Minibinder mutations on a helical face of KhpA

The binder covers a mostly helical face of KhpA, an RNA-binding protein from Bacillota. Isoleucine, leucine, valine and a tyrosine form a hydrophobic patch there, with serines and lysines along its edges. The 94-residue minibinder lays its first two helices across this surface.

Target sequence: MNEIVEYIAKVLVAKPEDVEVITEQNDGIVDIKLLVNSEDMGKVIGKQGKIANSIRSILKACAIKEQKKVNLVIDSK

Starting binder: SDDEVEELFQELVDFIYLFVHLYKIAKKRGDPEKRKLASRIFRKVLKTFKKLGKKIKDESSDQFKKMIRLAEKFLENGDDEDIEALIDFLDEVD

Backbone model:
Amino acid sequence: MNEIVEYIAKVLVAKPEDVEVITEQNDGIVDIKLLVNSEDMGKVIGKQGKIANSIRSILKACAIKEQKKVNLVIDSK
Amino acid sequence: SDDEVEELFQELVDFIYLFVHLYKIAKKRGDPEKRKLASRIFRKVLKTFKKLGKKIKDESSDQFKKMIRLAEKFLENGDDEDIEALIDFLDEVD
């Protein structure tokens, strides 16, 4: 799951070297934090959050396959 | 279960929209490694949606199956007409 988020973010952003994904897993819940350069926040969130929601939809589909629940937080460095 | 089919269809629509966006970025940059990455993500996620869709036996899933077929055609051929077909379909279901 974190590999997919990292790959998507690196395609979206101008500074892929600043992309960092932090993953924590507790009791079948996977908490993913995507960190990007502050100038790239808009590119990952998208207009009205559409890109971020699309990323969440992909993660939801993957989490169902692994029988887990997933949360995504997008933040800047 | 009709609610579950509708939610899965909307998630697929969101995914296709994101993929078209990623593809356009990779194409404009002329970066073959980013294009390969975008294609790999698309194929992997599409396979997941296809498996989830097989658990749905509702006839209302016909649009879901059509979207899957259009996405698979793009992966096979990789031309701009296939991308435009995906965009046209996304506009239709909105």

All structures and binding outcomes here are computed, and none has been checked by experiment. Each mutant is built on, and compared with, the working design, meaning the best one so far. Mutations are always in the binder.

1. L37->T with I41->M leaves predicted affinity about the same. In helix 2, L37 lies against target Y7 and V11, and the smaller threonine keeps only Y7. Position 41 also holds on to Y7, while trading target I8 for I4. Elsewhere, binder R29 moves its hydrogen bond from the backbone of target V13 to that of V11, and binder L52 leaves target A61. Neither mutation is kept.

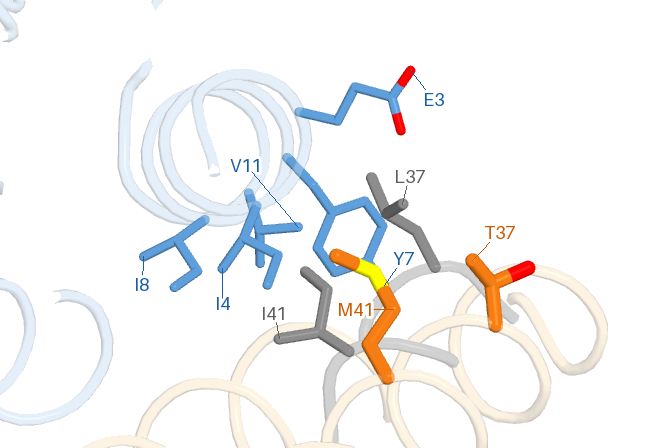
I41->M and L37->T near target I4, Y7, I8 and V11, with old side chains gray, new ones orange and target residues blue. These views use one predicted model apiece and draw its polar contacts as dashes; the text counts only contacts that most of the models share.

2. L37->I with I41->V makes no real difference to predicted binding. I37 touches target Y7 but not V11, and the shorter V41 meets target I4 in place of Y7 and I8. These positions seem to tolerate some repacking, and the starting sequence remains the working design.

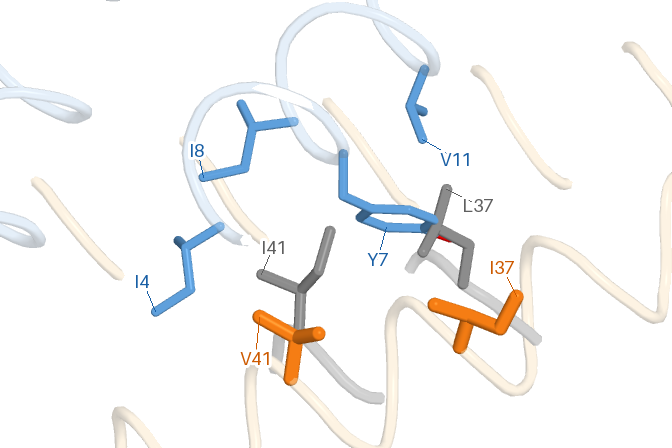
I41->V and L37->I beside target I4, Y7, I8 and V11.

3. E7->F with L52->I is predicted to weaken binding. Binder E7, in helix 1, forms a salt bridge with target K60, which phenylalanine cannot make, and L52, in helix 2, rests on target A61. The mutant cannot be placed on the target with confidence, so there are no new contacts to read and neither mutation can be singled out. Both are dropped.

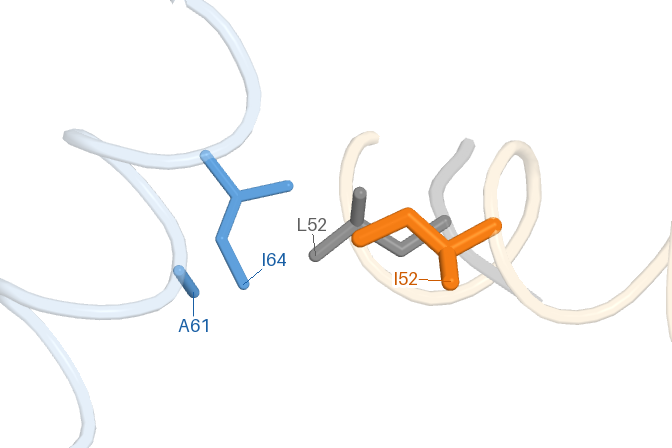
L52->I with target A61 and I64.

4. With F49->N and L52->Y, predicted affinity is lower. Both original side chains cover target A61, and again the modelled complex is too uncertain to interpret. A small polar amide and a bulky phenol may make a poorer cover for that methyl group, though their effects cannot be separated. The pair is discarded.

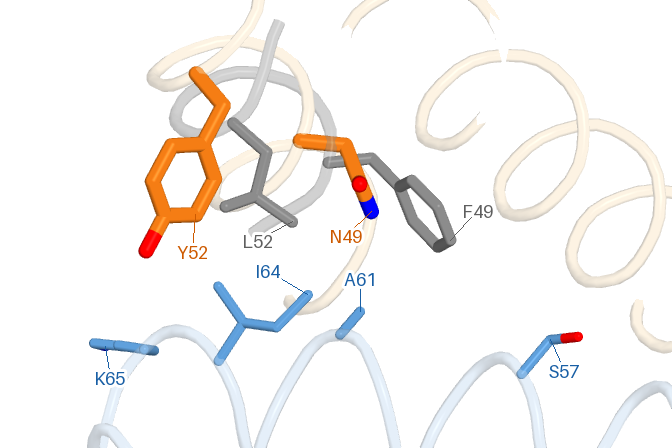
L52->Y and F49->N near target S57, A61, I64 and K65.

5. K34->Q with I41->M is predicted to strengthen binding. In helix 2, K34 bonds to the backbone of target K10, whereas Q34 makes a backbone hydrogen bond to target Y7. M41 stays on Y7 and gives up target I8. Binder R29 shifts to the backbone of target V11, and binder I25 loses target L12. M41 brought no gain alongside T37 in mutant 1, which hints at a role for the glutamine without isolating it. Both enter the working design.

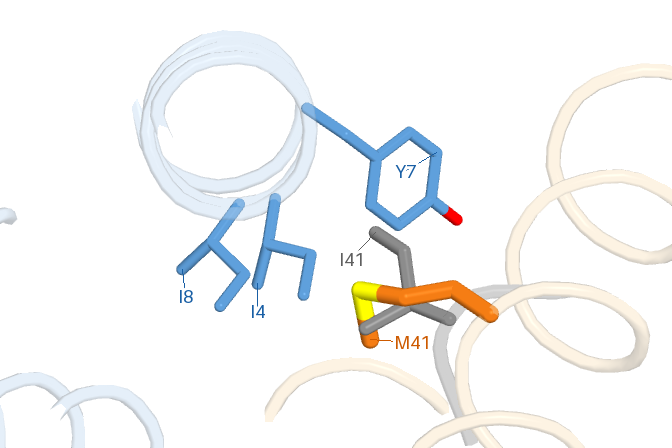
I41->M among target I4, Y7 and I8.

6. For R29->Y, predicted affinity is much lower. From helix 1, the arginine reaches the backbone of target V11, and with tyrosine there the binder has no reliable placement. A long, flexible hydrogen-bond donor probably suits that backbone in a way a rigid ring cannot. R29 stays.

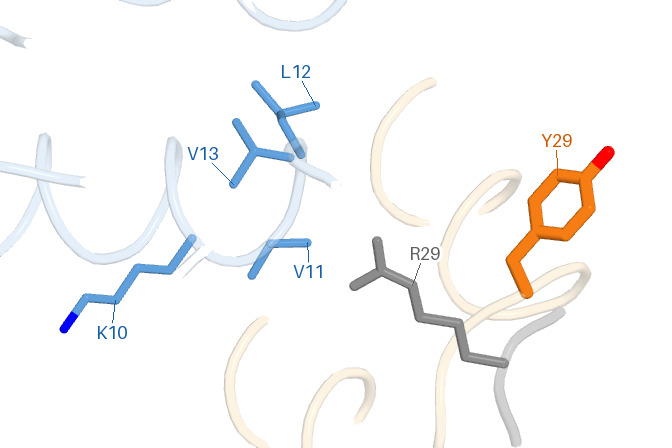
R29->Y beside target K10, V11, L12 and V13.

7. D2->K leaves predicted binding essentially unchanged. At the start of helix 1, neither side chain makes a lasting contact with KhpA, and the charge reversal is not adopted.

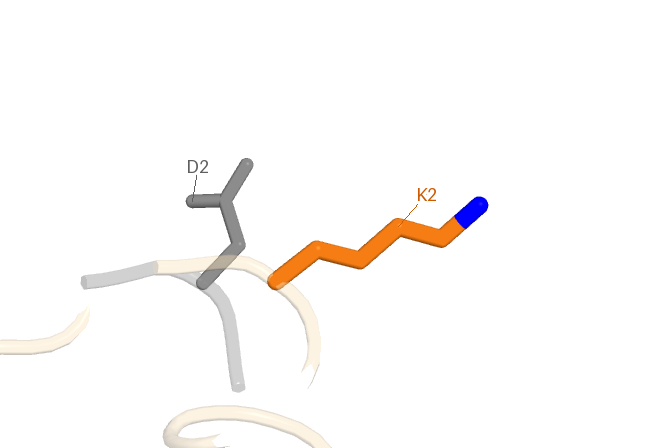
D2->K, with no target residue close enough to draw.

8. E11->K raises predicted affinity. In helix 1, the glutamate lies against target S57 and K60 and forms a salt bridge with K60. Lysine keeps the packing, but that bridge goes, as does the one from binder E7. The contacts do not explain the gain, since a positive charge beside K60 would ordinarily look unfavorable. K11 is carried forward.

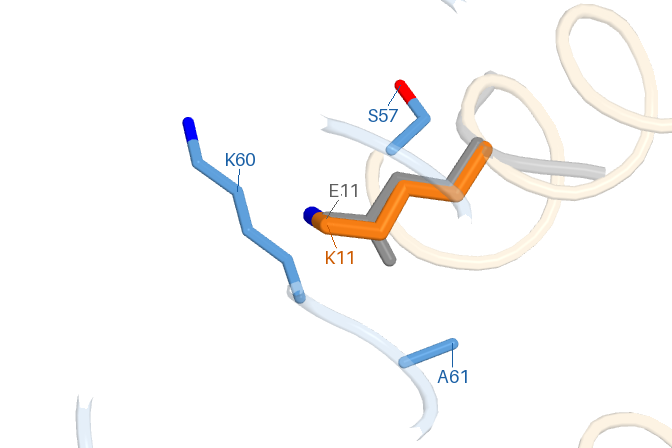
E11->K against target S57, K60 and A61.

9. T48->D is predicted to weaken binding. In the working design, this helix 2 threonine touches target A61 and K65 and hydrogen-bonds to K65. Aspartate makes a salt bridge with K65 but loses A61. The ion pair perhaps fails to repay the lost packing and the cost of stripping water from a carboxylate. T48 is retained.

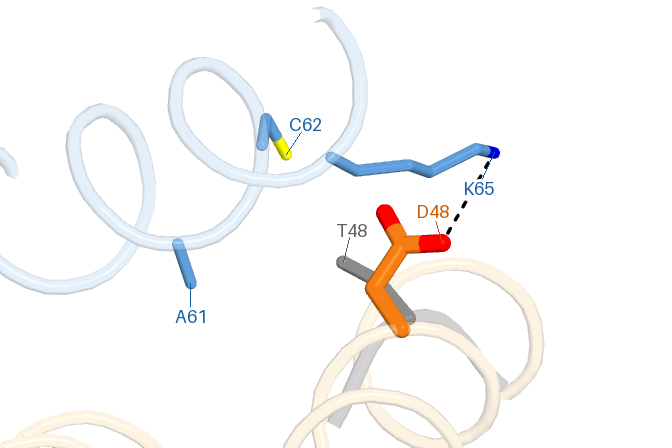
T48->D near target A61, C62 and K65.

10. Together, K11->L, H21->Y and E76->G lower predicted affinity sharply. L11 still lies on target S57 and K60, and binder E7 regains its bridge to K60. In helix 1, Y21 adds target L12 to the histidine's contact with I51. Position 76, in helix 3, has no stable target contact either way. Nothing here accounts for the drop. Glycine may destabilize its helix, but any of the three could be responsible, and none is kept.

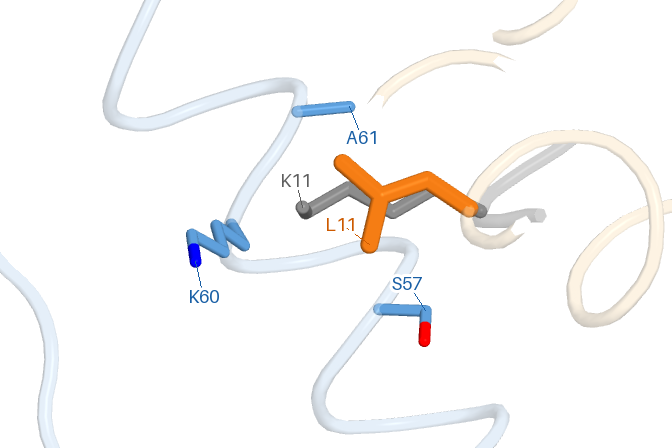
K11->L with target S57, K60 and A61.

11. R29->L is predicted to weaken binding greatly. The leucine side chain cannot hydrogen-bond to the backbone of target V11 and finds no lasting contact. Binder L22, I25 and A38 also lose target I8, V11 and Y7, respectively. Taken with the tyrosine result, this suggests that arginine anchors this end of the interface, and it remains in place.

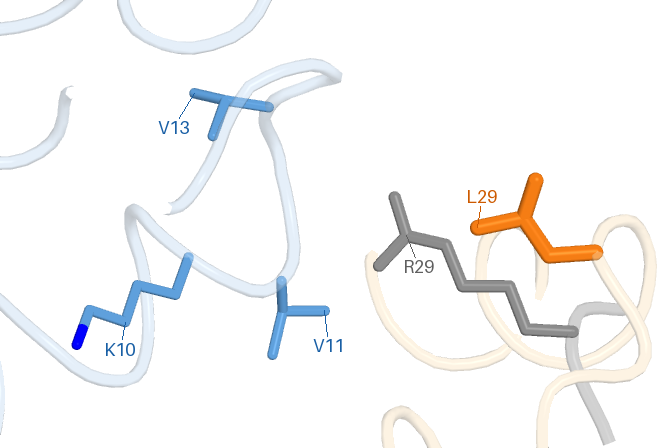
R29->L near target K10, V11 and V13.

12. With K51->D and D94->Q, predicted affinity is higher. Binder K51, in helix 2, has no steady partner in the working design, though in the starting complex it sat near the like charge of target K65. Aspartate forms a salt bridge with that lysine. Binder F19 also picks up target Y7 and I58, and binder K44 pairs with target E3. The terminal residue 94 makes no lasting contact before or after, so D51 is the likelier cause, though it is not tested alone. Both are kept.

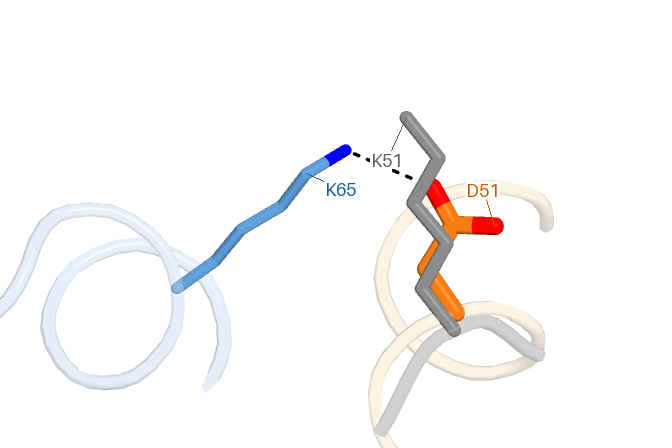
K51->D beside target K65.

13. E33->K, A38->L and V45->I, all in helix 2, together raise predicted affinity. A38 only grazes target Y7, while L38 packs against it and makes a backbone hydrogen bond to it. I45 keeps the valine's partners, target I4 and I58, with an extra carbon, and position 33 stays out of steady contact. Binder M41 gains target I8 and leaves E3, and binder F19 loses its recent contacts. Fuller packing of the hydrophobic patch is a plausible reason, with no way to apportion credit. All three join the working design.

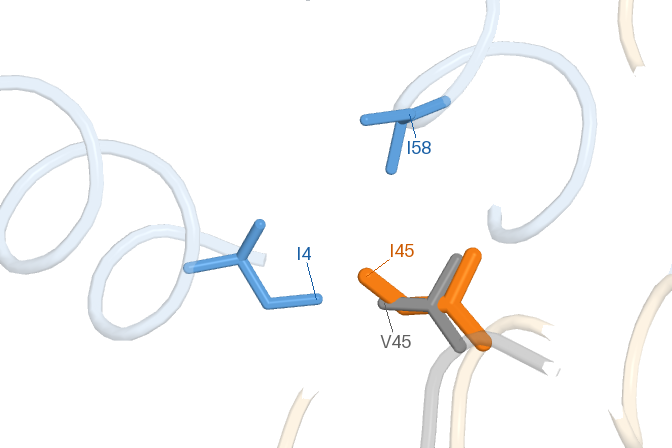
V45->I with target I4 and I58.

14. L37->T with K65->N has little effect on predicted binding. Threonine touches target Y7 just as leucine does, again suggesting a tolerant position. The binder's own residue 65, in helix 3, has no lasting target contact in either form. The working design stands.

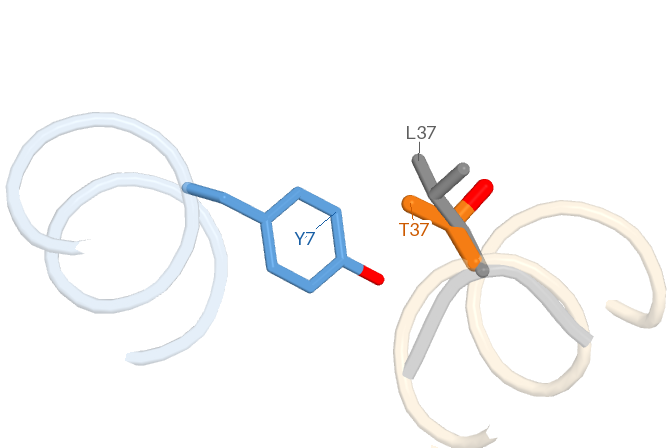
L37->T beside target Y7.

15. Predicted affinity is lower with L52->H. The leucine now spans target A61, I64 and K65. Histidine hydrogen-bonds to the A61 backbone but packs only against I64, while binder T48 and D51 both lose target K65. Leucine's shape and nonpolar surface appear to hold this corner together, which is consistent with the earlier isoleucine and tyrosine mutants. L52 stays.

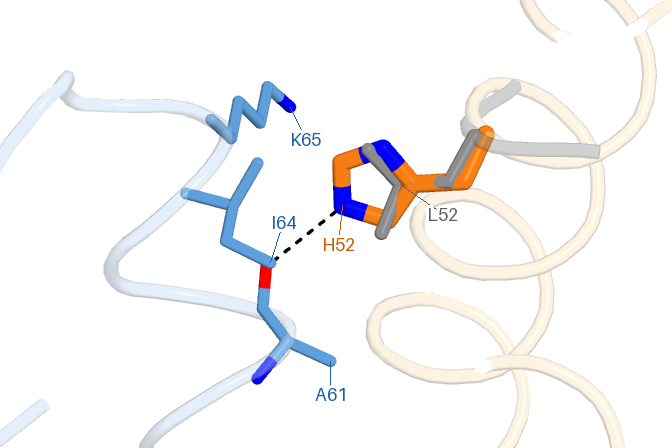
L52->H among target A61, I64 and K65.

16. D2->K, made on the current working design, again leaves predicted affinity about level. Neither residue engages the target steadily, and the mutation is not kept.

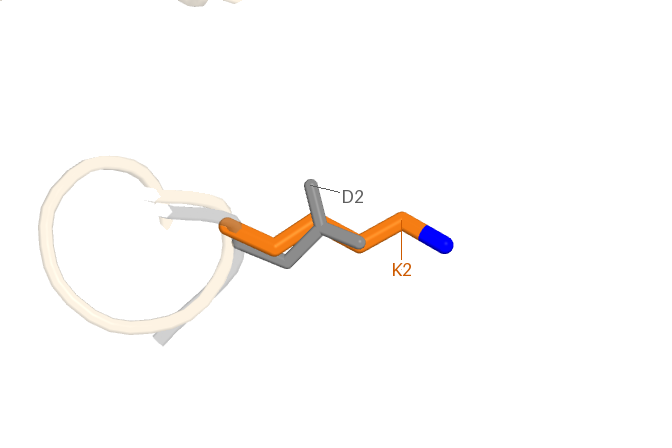
D2->K, too far from the target for any of its residues to be drawn.

The best design overall is mutant 13, which carries E11->K, E33->K, K34->Q, A38->L, I41->M, V45->I, K51->D and D94->Q. Its interface is modelled with confidence, and its predicted affinity is much higher than that of the starting binder.

Final binder: SDDEVEELFQKLVDFIYLFVHLYKIAKKRGDPKQRKLLSRMFRKILKTFKDLGKKIKDESSDQFKKMIRLAEKFLENGDDEDIEALIDFLDEVQ

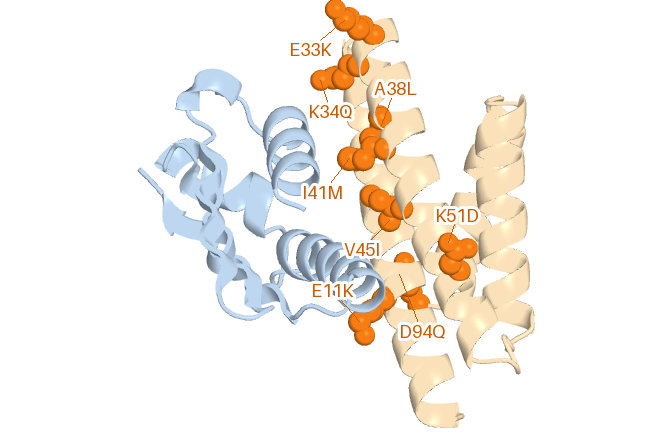
The final complex, with the target pale blue, the binder pale orange and side chains that differ from the start as orange spheres.

The predictions favor a hydrophobic center with well-placed polar edges. Binder F15, L18 and L22, never varied here, cover target I8, V11, L12, I51, I55 and I58, and the untested D14 hydrogen-bonds to target S54 and S57. In helix 2, the favored set has sizeable nonpolar side chains at 38, 41 and 45 over target I4, Y7, I8 and I58, with glutamine at 34, while position 37 accepts several residues.

At one end, the models favor arginine at binder position 29, bonded to the backbone of target V11. At the other, they favor F49 and L52 over target A61, with threonine at 48 and aspartate at 51 facing target K65. Lysine is preferred to glutamate at binder position 11, for reasons that remain unclear.

The changes to avoid, as predicted, are replacing R29 or L52 and putting aspartate at 48. A new salt bridge or hydrogen bond appears to be a poor trade on this surface when it costs existing packing.